# Substitutions in an antibody Fv against an HxlR-type protein

The surface this antibody covers is mostly helical, with a short loop and a little strand. It is rich in glutamates, interspersed with basic side chains and two tryptophans, and belongs to an HTH hxlR-type domain-containing protein from Bacteroidota. All structures and binding effects described here are computed, not measured.

Target sequence: MKTKQQAIIEKICPLEFAVNTISGKWKIPIIWRINEGEKRPSEMLRGIVSVDRRVLNQQLKELEGDGILSKKSFNELPPRVEYTLTPLGEKLVEVLWKLNAWGELLMEEKANN

Starting Fv: VH: QVQLQESGPGLVKPSETLSLTCTVSGFSGYFNSDHWVRQAPGKGLEWLGVISDSGKTNYNTPFTSRLTISVDTSKNQFSLKLSSVTAADTAVYYCARDVFGGLLHWGQGTLVTVSS VL: EIVLTQSPDFQSVTPKEKVTITCRASQSVTISFHWYQQKPDQSPKLLIKHADILVSGIPSRFSGSGSGTDFTLTINSLEAEDAATYYCQQVYRGTSTFGQGTKLEIK

Backbone model:
């Protein structure tokens, strides 16, 4: 029996699915900061210009739901949450570094024209 | 062009605090962090710590009790304080900037000698 | 704590030959792994980032490879100006360590 999500996955190529998963203004900056050791939303909020807390929390929830991040909640007052990369998220970071290298070439081409 | 320049005293007495400042000029984009690395005479590179653009610091484990890295954004500077120094802290001290992975920009380094 | 061990510590090499330097991590690391060149009385210079990405402006005779615990820097056709000390670096969650260095000299 196929879920609606399984039916969608079978109709889209893996590259399109990957691009859609990391698309938007905030996903790549968030992944980068977590890869650098920022675990808490408050740390990311200070570093990502123009994102507000509501938007940041929604992005983190989406990345968790996509299996890129793992969330850990601490039973403290006030409550504290931390995010880390999953094994799948660590593989995604490897891909993003290759994409960044290509982006550097593209930026050099535009600076010279 | 990004440029980094270390400054501070070249001689520090044992048990005192080593204090250095790195002045940063130029724009290197977003997602960067500022690091201190040292090199004892004739020895290899030793990573000391980092301050990110969000203000988060991380220190190499042996230095967690003695090291403070801070930033003064109004002066485009970040600083190192290493307390309770000994002769083992004699080294060339580098400041460096990480831009999307790897320490791309380095200062020229400054020798700090810990001696009576 | 992650320890990086480079091999060899020292190598004397002839120009135009291929040189291979290895770096072994004490446990599996990510490709946040970089290589530096340092000439006497100079600051280190980033050569390779993320295991195998050549930094802009670095000659194409330099290349990197590896994953997990074993990483390699290769100089395909050594030039006299490549005499230097080479360092590997790993980065994990905002902290870092360097290898002990590999010194290359020209015969």

Residues are numbered sequentially along each chain, and VH and VL mark those of the binder. Each mutant is compared with the template, the best design up to that point.

## VH S to R at position 52 and K to S at position 56

The mutant with VH R52 and S56 is predicted to bind more tightly than the starting template. Where S52 only grazes target E38, arginine rests against it and hydrogen-bonds to the backbone of target E36. Position 56 gives up a salt bridge to target E43, but serine stays against that residue and hydrogen-bonds to E38. VH F100 loses its packing against target W97. A closer fit to the acidic loop seems to outweigh the losses, and both substitutions enter the template.

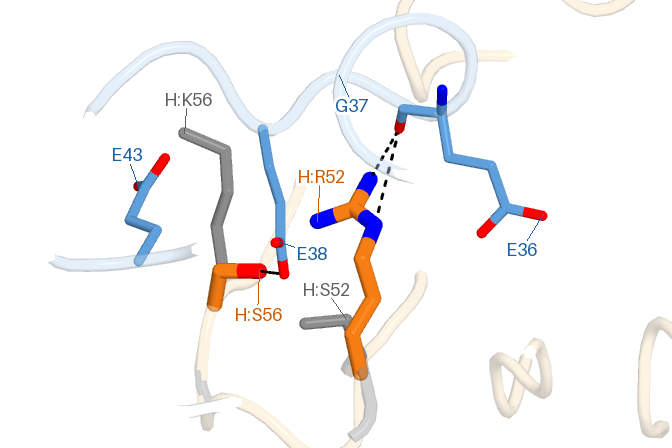
The VH R52 and S56 substitutions beside target E36, G37, E38 and E43, with old side chains gray, new ones orange and target residues blue. These views use one predicted model apiece and draw its polar contacts as dashes; the discussion ignores those that don't recur across predictions.

## VL D to A at position 52

Computationally, the binder carrying VL A52 binds comparably to the template. Alanine removes the aspartate's salt bridge to target K98 and makes no lasting contact, so that bridge appears dispensable. The template stays.

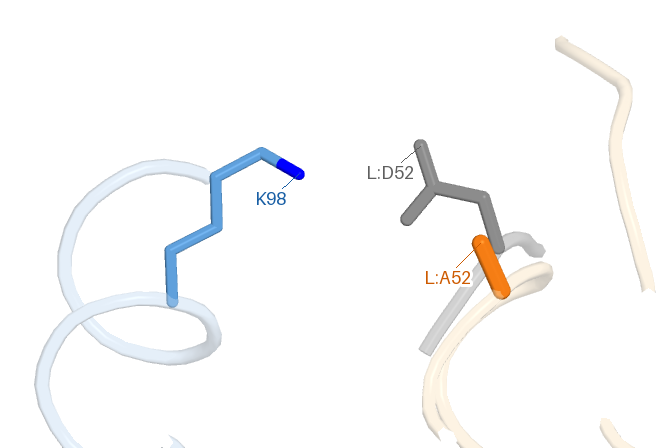
The VL A52 substitution with target K98.

## VH F to I at position 31

With VH I31, predicted binding persists unchanged. Both side chains lie against target W32, suggesting that an aromatic ring is unnecessary. VH R52 gains packing on target E36, and VH F100 on target W97, without evident benefit. The substitution is not kept.

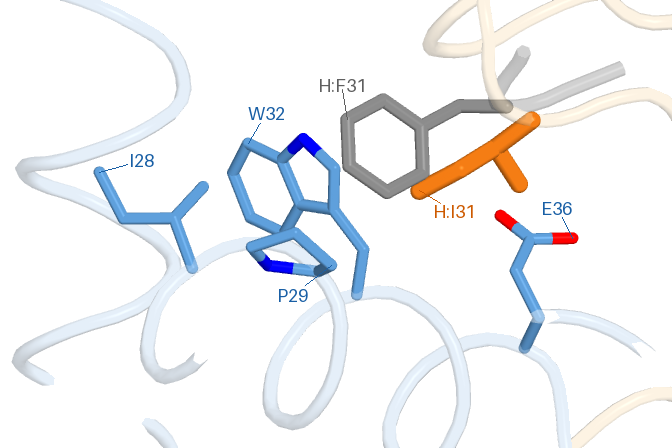
The VH I31 substitution with target I28, P29, W32 and E36.

## VH G to L at position 101 and VL G to E at position 94

The mutant with VH L101 and VL E94 is predicted to bind less tightly than the template. G101 brushes target W97, whereas leucine finds no stable partner. VL position 94 exchanges light contact with target N35, E36 and G37 for a salt bridge to target K39, and VL I31 settles against W97. These contacts do not explain the decline, though either glycine may supply needed room or flexibility. Both glycines stay.

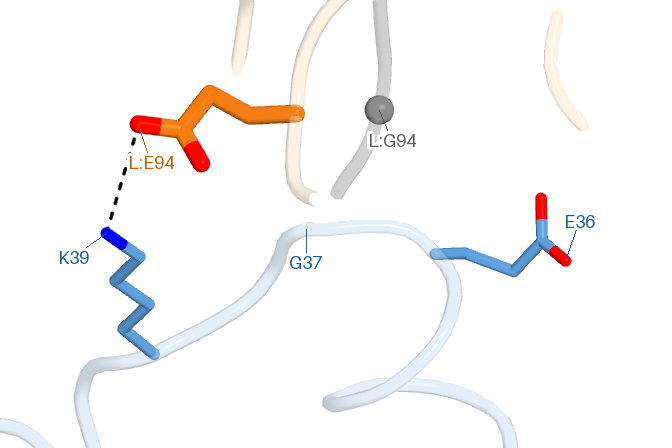
The VL E94 substitution with target E36, G37 and K39.

## VH G to M at position 101

Computationally, the binder carrying VH M101 binds comparably to the template. Methionine packs against target E36 and W97, where glycine hardly reaches W97. The position seems able to house a flexible side chain without profiting from it, and glycine remains.

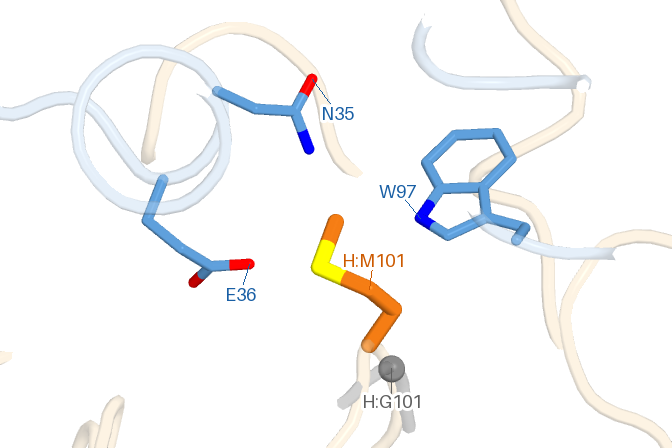
The VH M101 substitution with target N35, E36 and W97.

## VH D to R at position 53 and VL D to M at position 52

With VH R53 and VL M52, predicted binding deteriorates. The salt bridges to target R33 and K98, respectively, give way to glancing contacts, although VH Y30 gains contact with target R33 and V49. Since alanine is tolerated at VL 52, the likelier cause is the positive charge now facing R33. Neither substitution is kept.

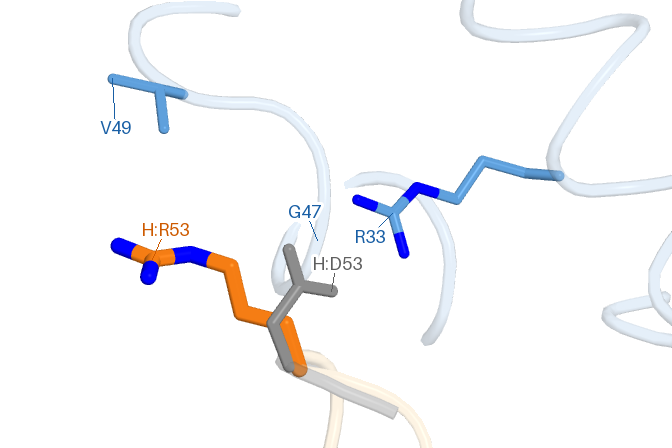
The VH R53 substitution with target R33, G47 and V49.

## VL H to S at position 50 and S to R at position 56

The mutant with VL S50 and R56 is expected to bind as tightly as the template. Serine, like histidine, rests on target W97, while arginine turns a faint contact with target E108 into packing and a salt bridge. The effects could be small or could cancel. The template stays.

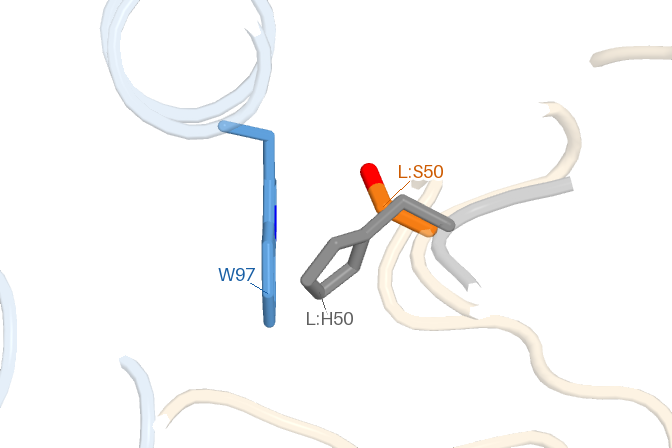
The VL S50 substitution with target W97.

## VH F to L at position 31 and VL I to S at position 31

Computationally, the binder carrying VH L31 and VL S31 binds comparably to the template. Leucine preserves the contact with target W32 and adds target R33, while serine lies against target E94 as isoleucine does. Both sites appear to accept smaller side chains, but neither substitution is carried forward.

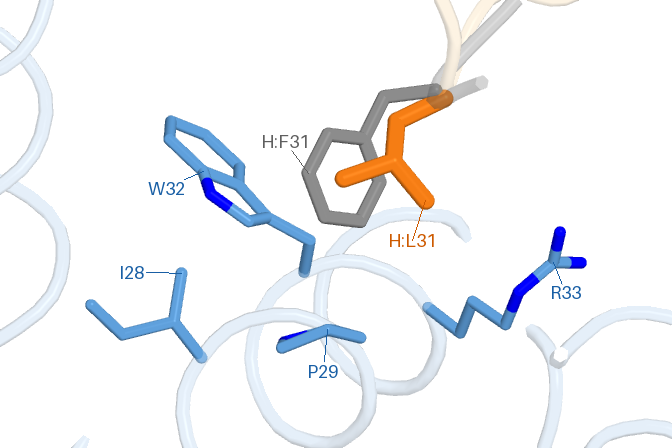
The VH L31 substitution with target I28, P29, W32 and R33.

## VH F to E at position 31 and D to E at position 53

With VH E31 and E53, predicted binding deteriorates. E53 keeps the aspartate's charge yet scarcely reaches target R33. E31 takes over the salt bridge but abandons target W32, as does VH F100. The relocated bridge apparently cannot replace the original geometry and nonpolar packing, and the pair is dropped.

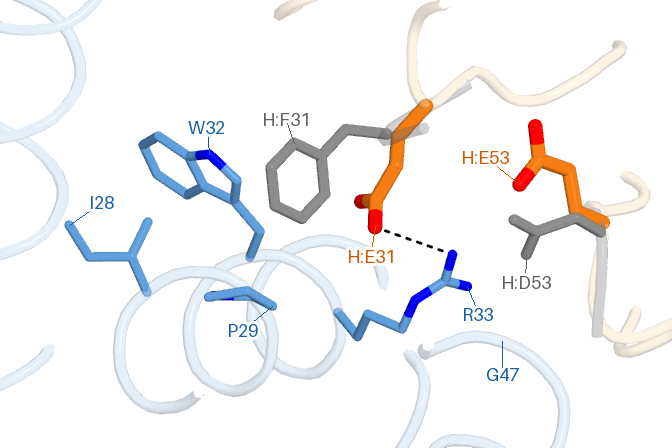
The VH E31 and E53 substitutions with target I28, P29, W32, R33 and G47.

## VH R to N at position 52 and G to I at position 101

The mutant with VH N52 and I101 is predicted to bind less tightly than the template. Asparagine hydrogen-bonds to target E38 but loses arginine's hold on the target E36 backbone, and VH S56 switches its hydrogen bond from E38 to target E43. Isoleucine skims target N100 and E104 instead of W97, against which VH F100 and VL I31 now pack. Either the shorter reach at 52 or the branching at 101 could be responsible. The template stays.

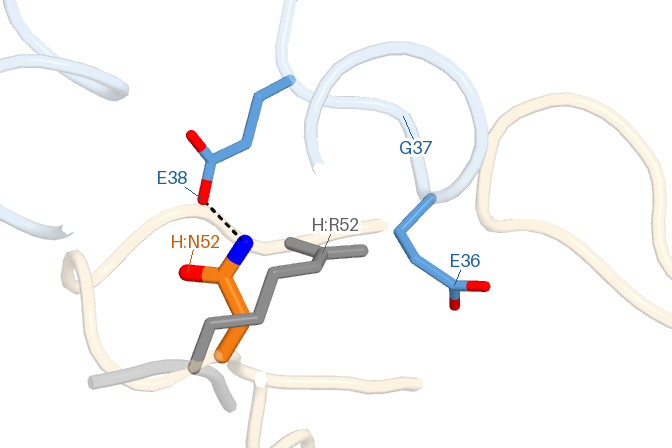
The VH N52 substitution with target E36, G37 and E38.

## VH S to N at position 33 and VL R to E at position 93

Computationally, the binder carrying VH N33 and VL E93 binds comparably to the template. VH position 33 only grazes target E36 either way. VL R93 lies against target T84 and pairs with target E90, whereas glutamate pairs with target K39, so one salt bridge plausibly replaces another. VL I31 also gains contact with target W97. Neither substitution is kept.

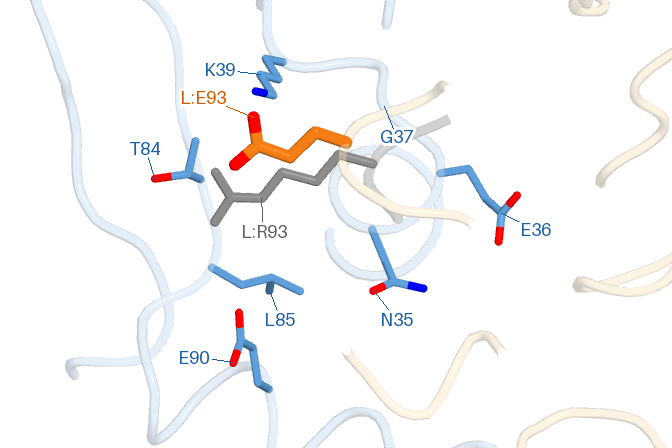
The VL E93 substitution with target residues including K39, T84, L85 and E90.

## VH F to D at position 100

With VH D100, predicted binding persists unchanged. The ring's contact with target W32 disappears, and aspartate sits near the like-charged target E104. New packing of VL Y92 against target E90 may compensate, or the ring may contribute little. The template stays.

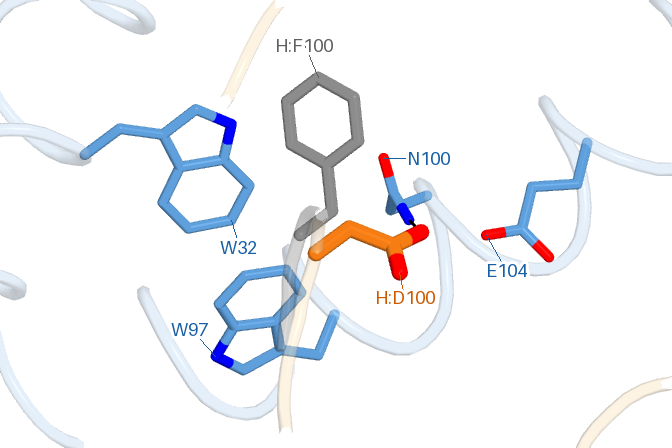
The VH D100 substitution with target W32, W97, N100 and E104.

## VH D to Q at position 98

Taken alone, the VH Q98 substitution is predicted to tighten binding relative to the template. Aspartate holds a negative charge close to target E36, whereas neutral glutamine hydrogen-bonds to it. Replacing repulsion with attraction probably explains the gain, even though VH F100 leaves target W32. Q98 joins the template.

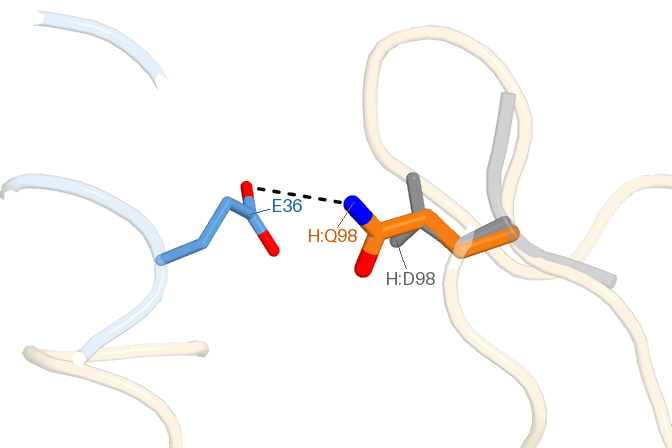
The VH Q98 substitution with target E36.

## VH F to N at position 100

Computationally, the binder carrying VH N100 binds comparably to the template. Phenylalanine now rests on target N100, and asparagine exchanges that packing for a hydrogen bond to target E104. The trade appears even and is not carried forward.

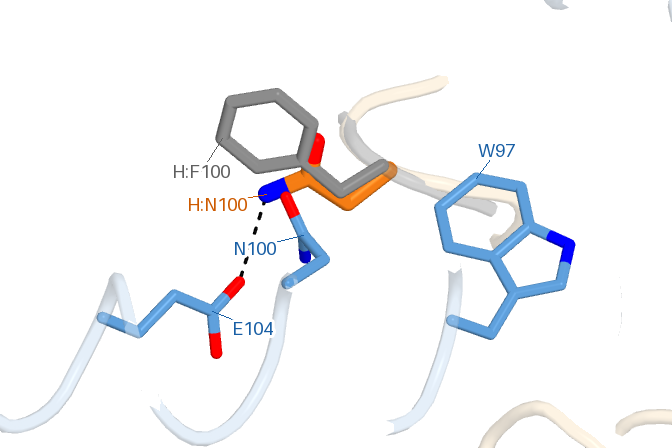
The VH N100 substitution with target W97, N100 and E104.

## VH F to S at position 100 and VL V to H at position 91

With VH S100 and VL H91, predicted binding improves. Serine replaces the ring's packing on target N100 with hydrogen bonds to that residue and target E104. Histidine hydrogen-bonds to target E36, where valine has no lasting contact.

Elsewhere, VL I31 meets target W97 and VL S56 hydrogen-bonds to target E108, while VH D53 no longer sits near target E38 and VL R93 leaves target T84. Hydrogen-bond donors plausibly suit this acidic surface, but neither substitution can be credited separately. Both enter the template.

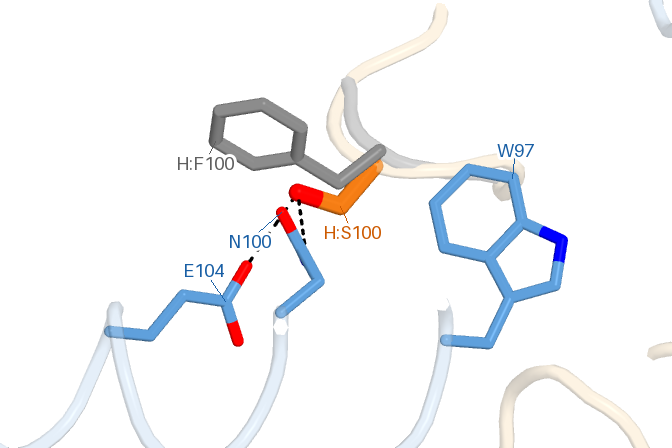
The VH S100 substitution with target W97, N100 and E104.

## VH N to D at position 58 and VL F to V at position 33

The mutant with VH D58 and VL V33 is expected to bind as tightly as the template. Position 58 loses a marginal contact with target E36, and VL position 33 has no stable target partner in either form. VL I31 slips off target W97 at no apparent cost. Both sites seem peripheral to binding, and the template stays.

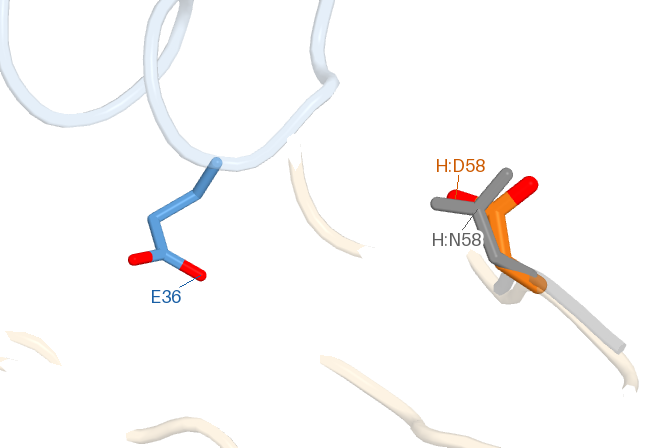
The VH D58 substitution with target E36.

## VH R to Y at position 52 and VL K to H at position 49

Computationally, the binder carrying VH Y52 and VL H49 binds far less favorably than the template. Tyrosine keeps the hydrogen bond to the target E36 backbone and lies against target E36 and E38. Histidine, at a framework position, trades lysine's salt bridge with target E104 for packing on target W97. VL H50 and I53 also gain interactions with W97 as VL I31 leaves it, and VH S56 shifts its hydrogen bond from E38 to target E43.

Each substitution removes a positive charge beside target glutamates, a plausible cause of the large decline, though their shares are unknown. Neither is kept.

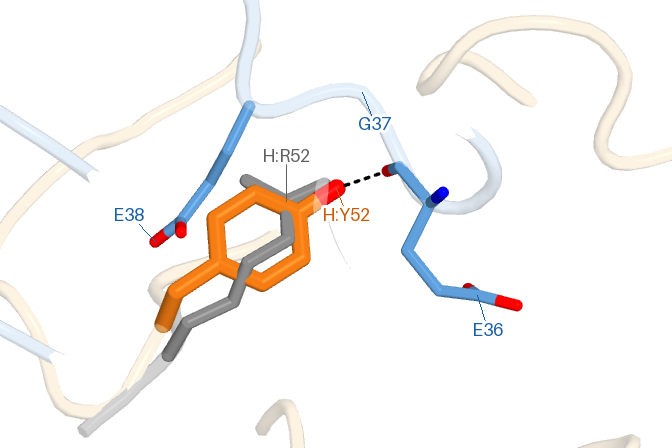
The VH Y52 substitution with target E36, G37 and E38.

## The final template and the target's preferences

The best design of the series carries VH R52, S56, Q98 and S100 with VL H91, and is predicted to bind far better than the starting Fv.

Final Fv: VH: QVQLQESGPGLVKPSETLSLTCTVSGFSGYFNSDHWVRQAPGKGLEWLGVIRDSGSTNYNTPFTSRLTISVDTSKNQFSLKLSSVTAADTAVYYCARQVSGGLLHWGQGTLVTVSS VL: EIVLTQSPDFQSVTPKEKVTITCRASQSVTISFHWYQQKPDQSPKLLIKHADILVSGIPSRFSGSGSGTDFTLTINSLEAEDAATYYCQQHYRGTSTFGQGTKLEIK

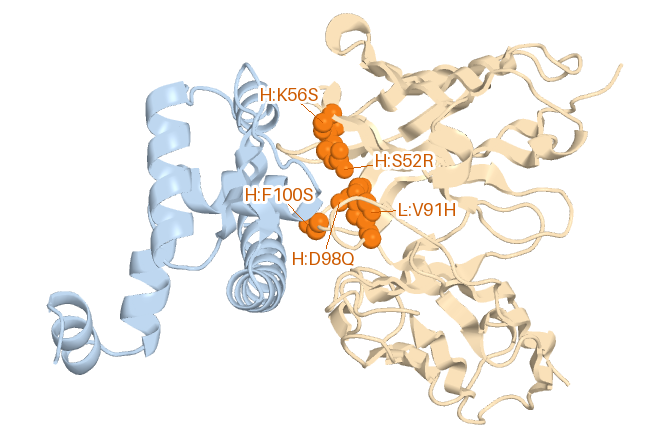
The whole final complex, with the target pale blue, the binder pale orange and side chains that differ from the start as orange spheres.

The predictions favor hydrogen-bond donors around target E36 and E38: a neutral amide at VH 98, arginine at VH 52, serine at VH 56 and histidine at VL 91. Near target E104, they favor a small polar residue at VH 100 and lysine at VL 49. Only the gain at VH 98 is isolated, and the other preferences are inferred from pairs.

Target R33 appears best served by aspartate at VH 53, with a nonpolar residue nearby at VH 31. VL I31 and H50 cover target W97, though each tolerates serine in the pairs tested. Salt bridges to target K98 and E108 seem optional.

The predictions argue against an acid at VH 98, against removing the positive charges at VH 52 and VL 49 together, and against combinations that break the bridge from VH D53 to target R33. Extra bulk at VH 101 brings no predicted gain.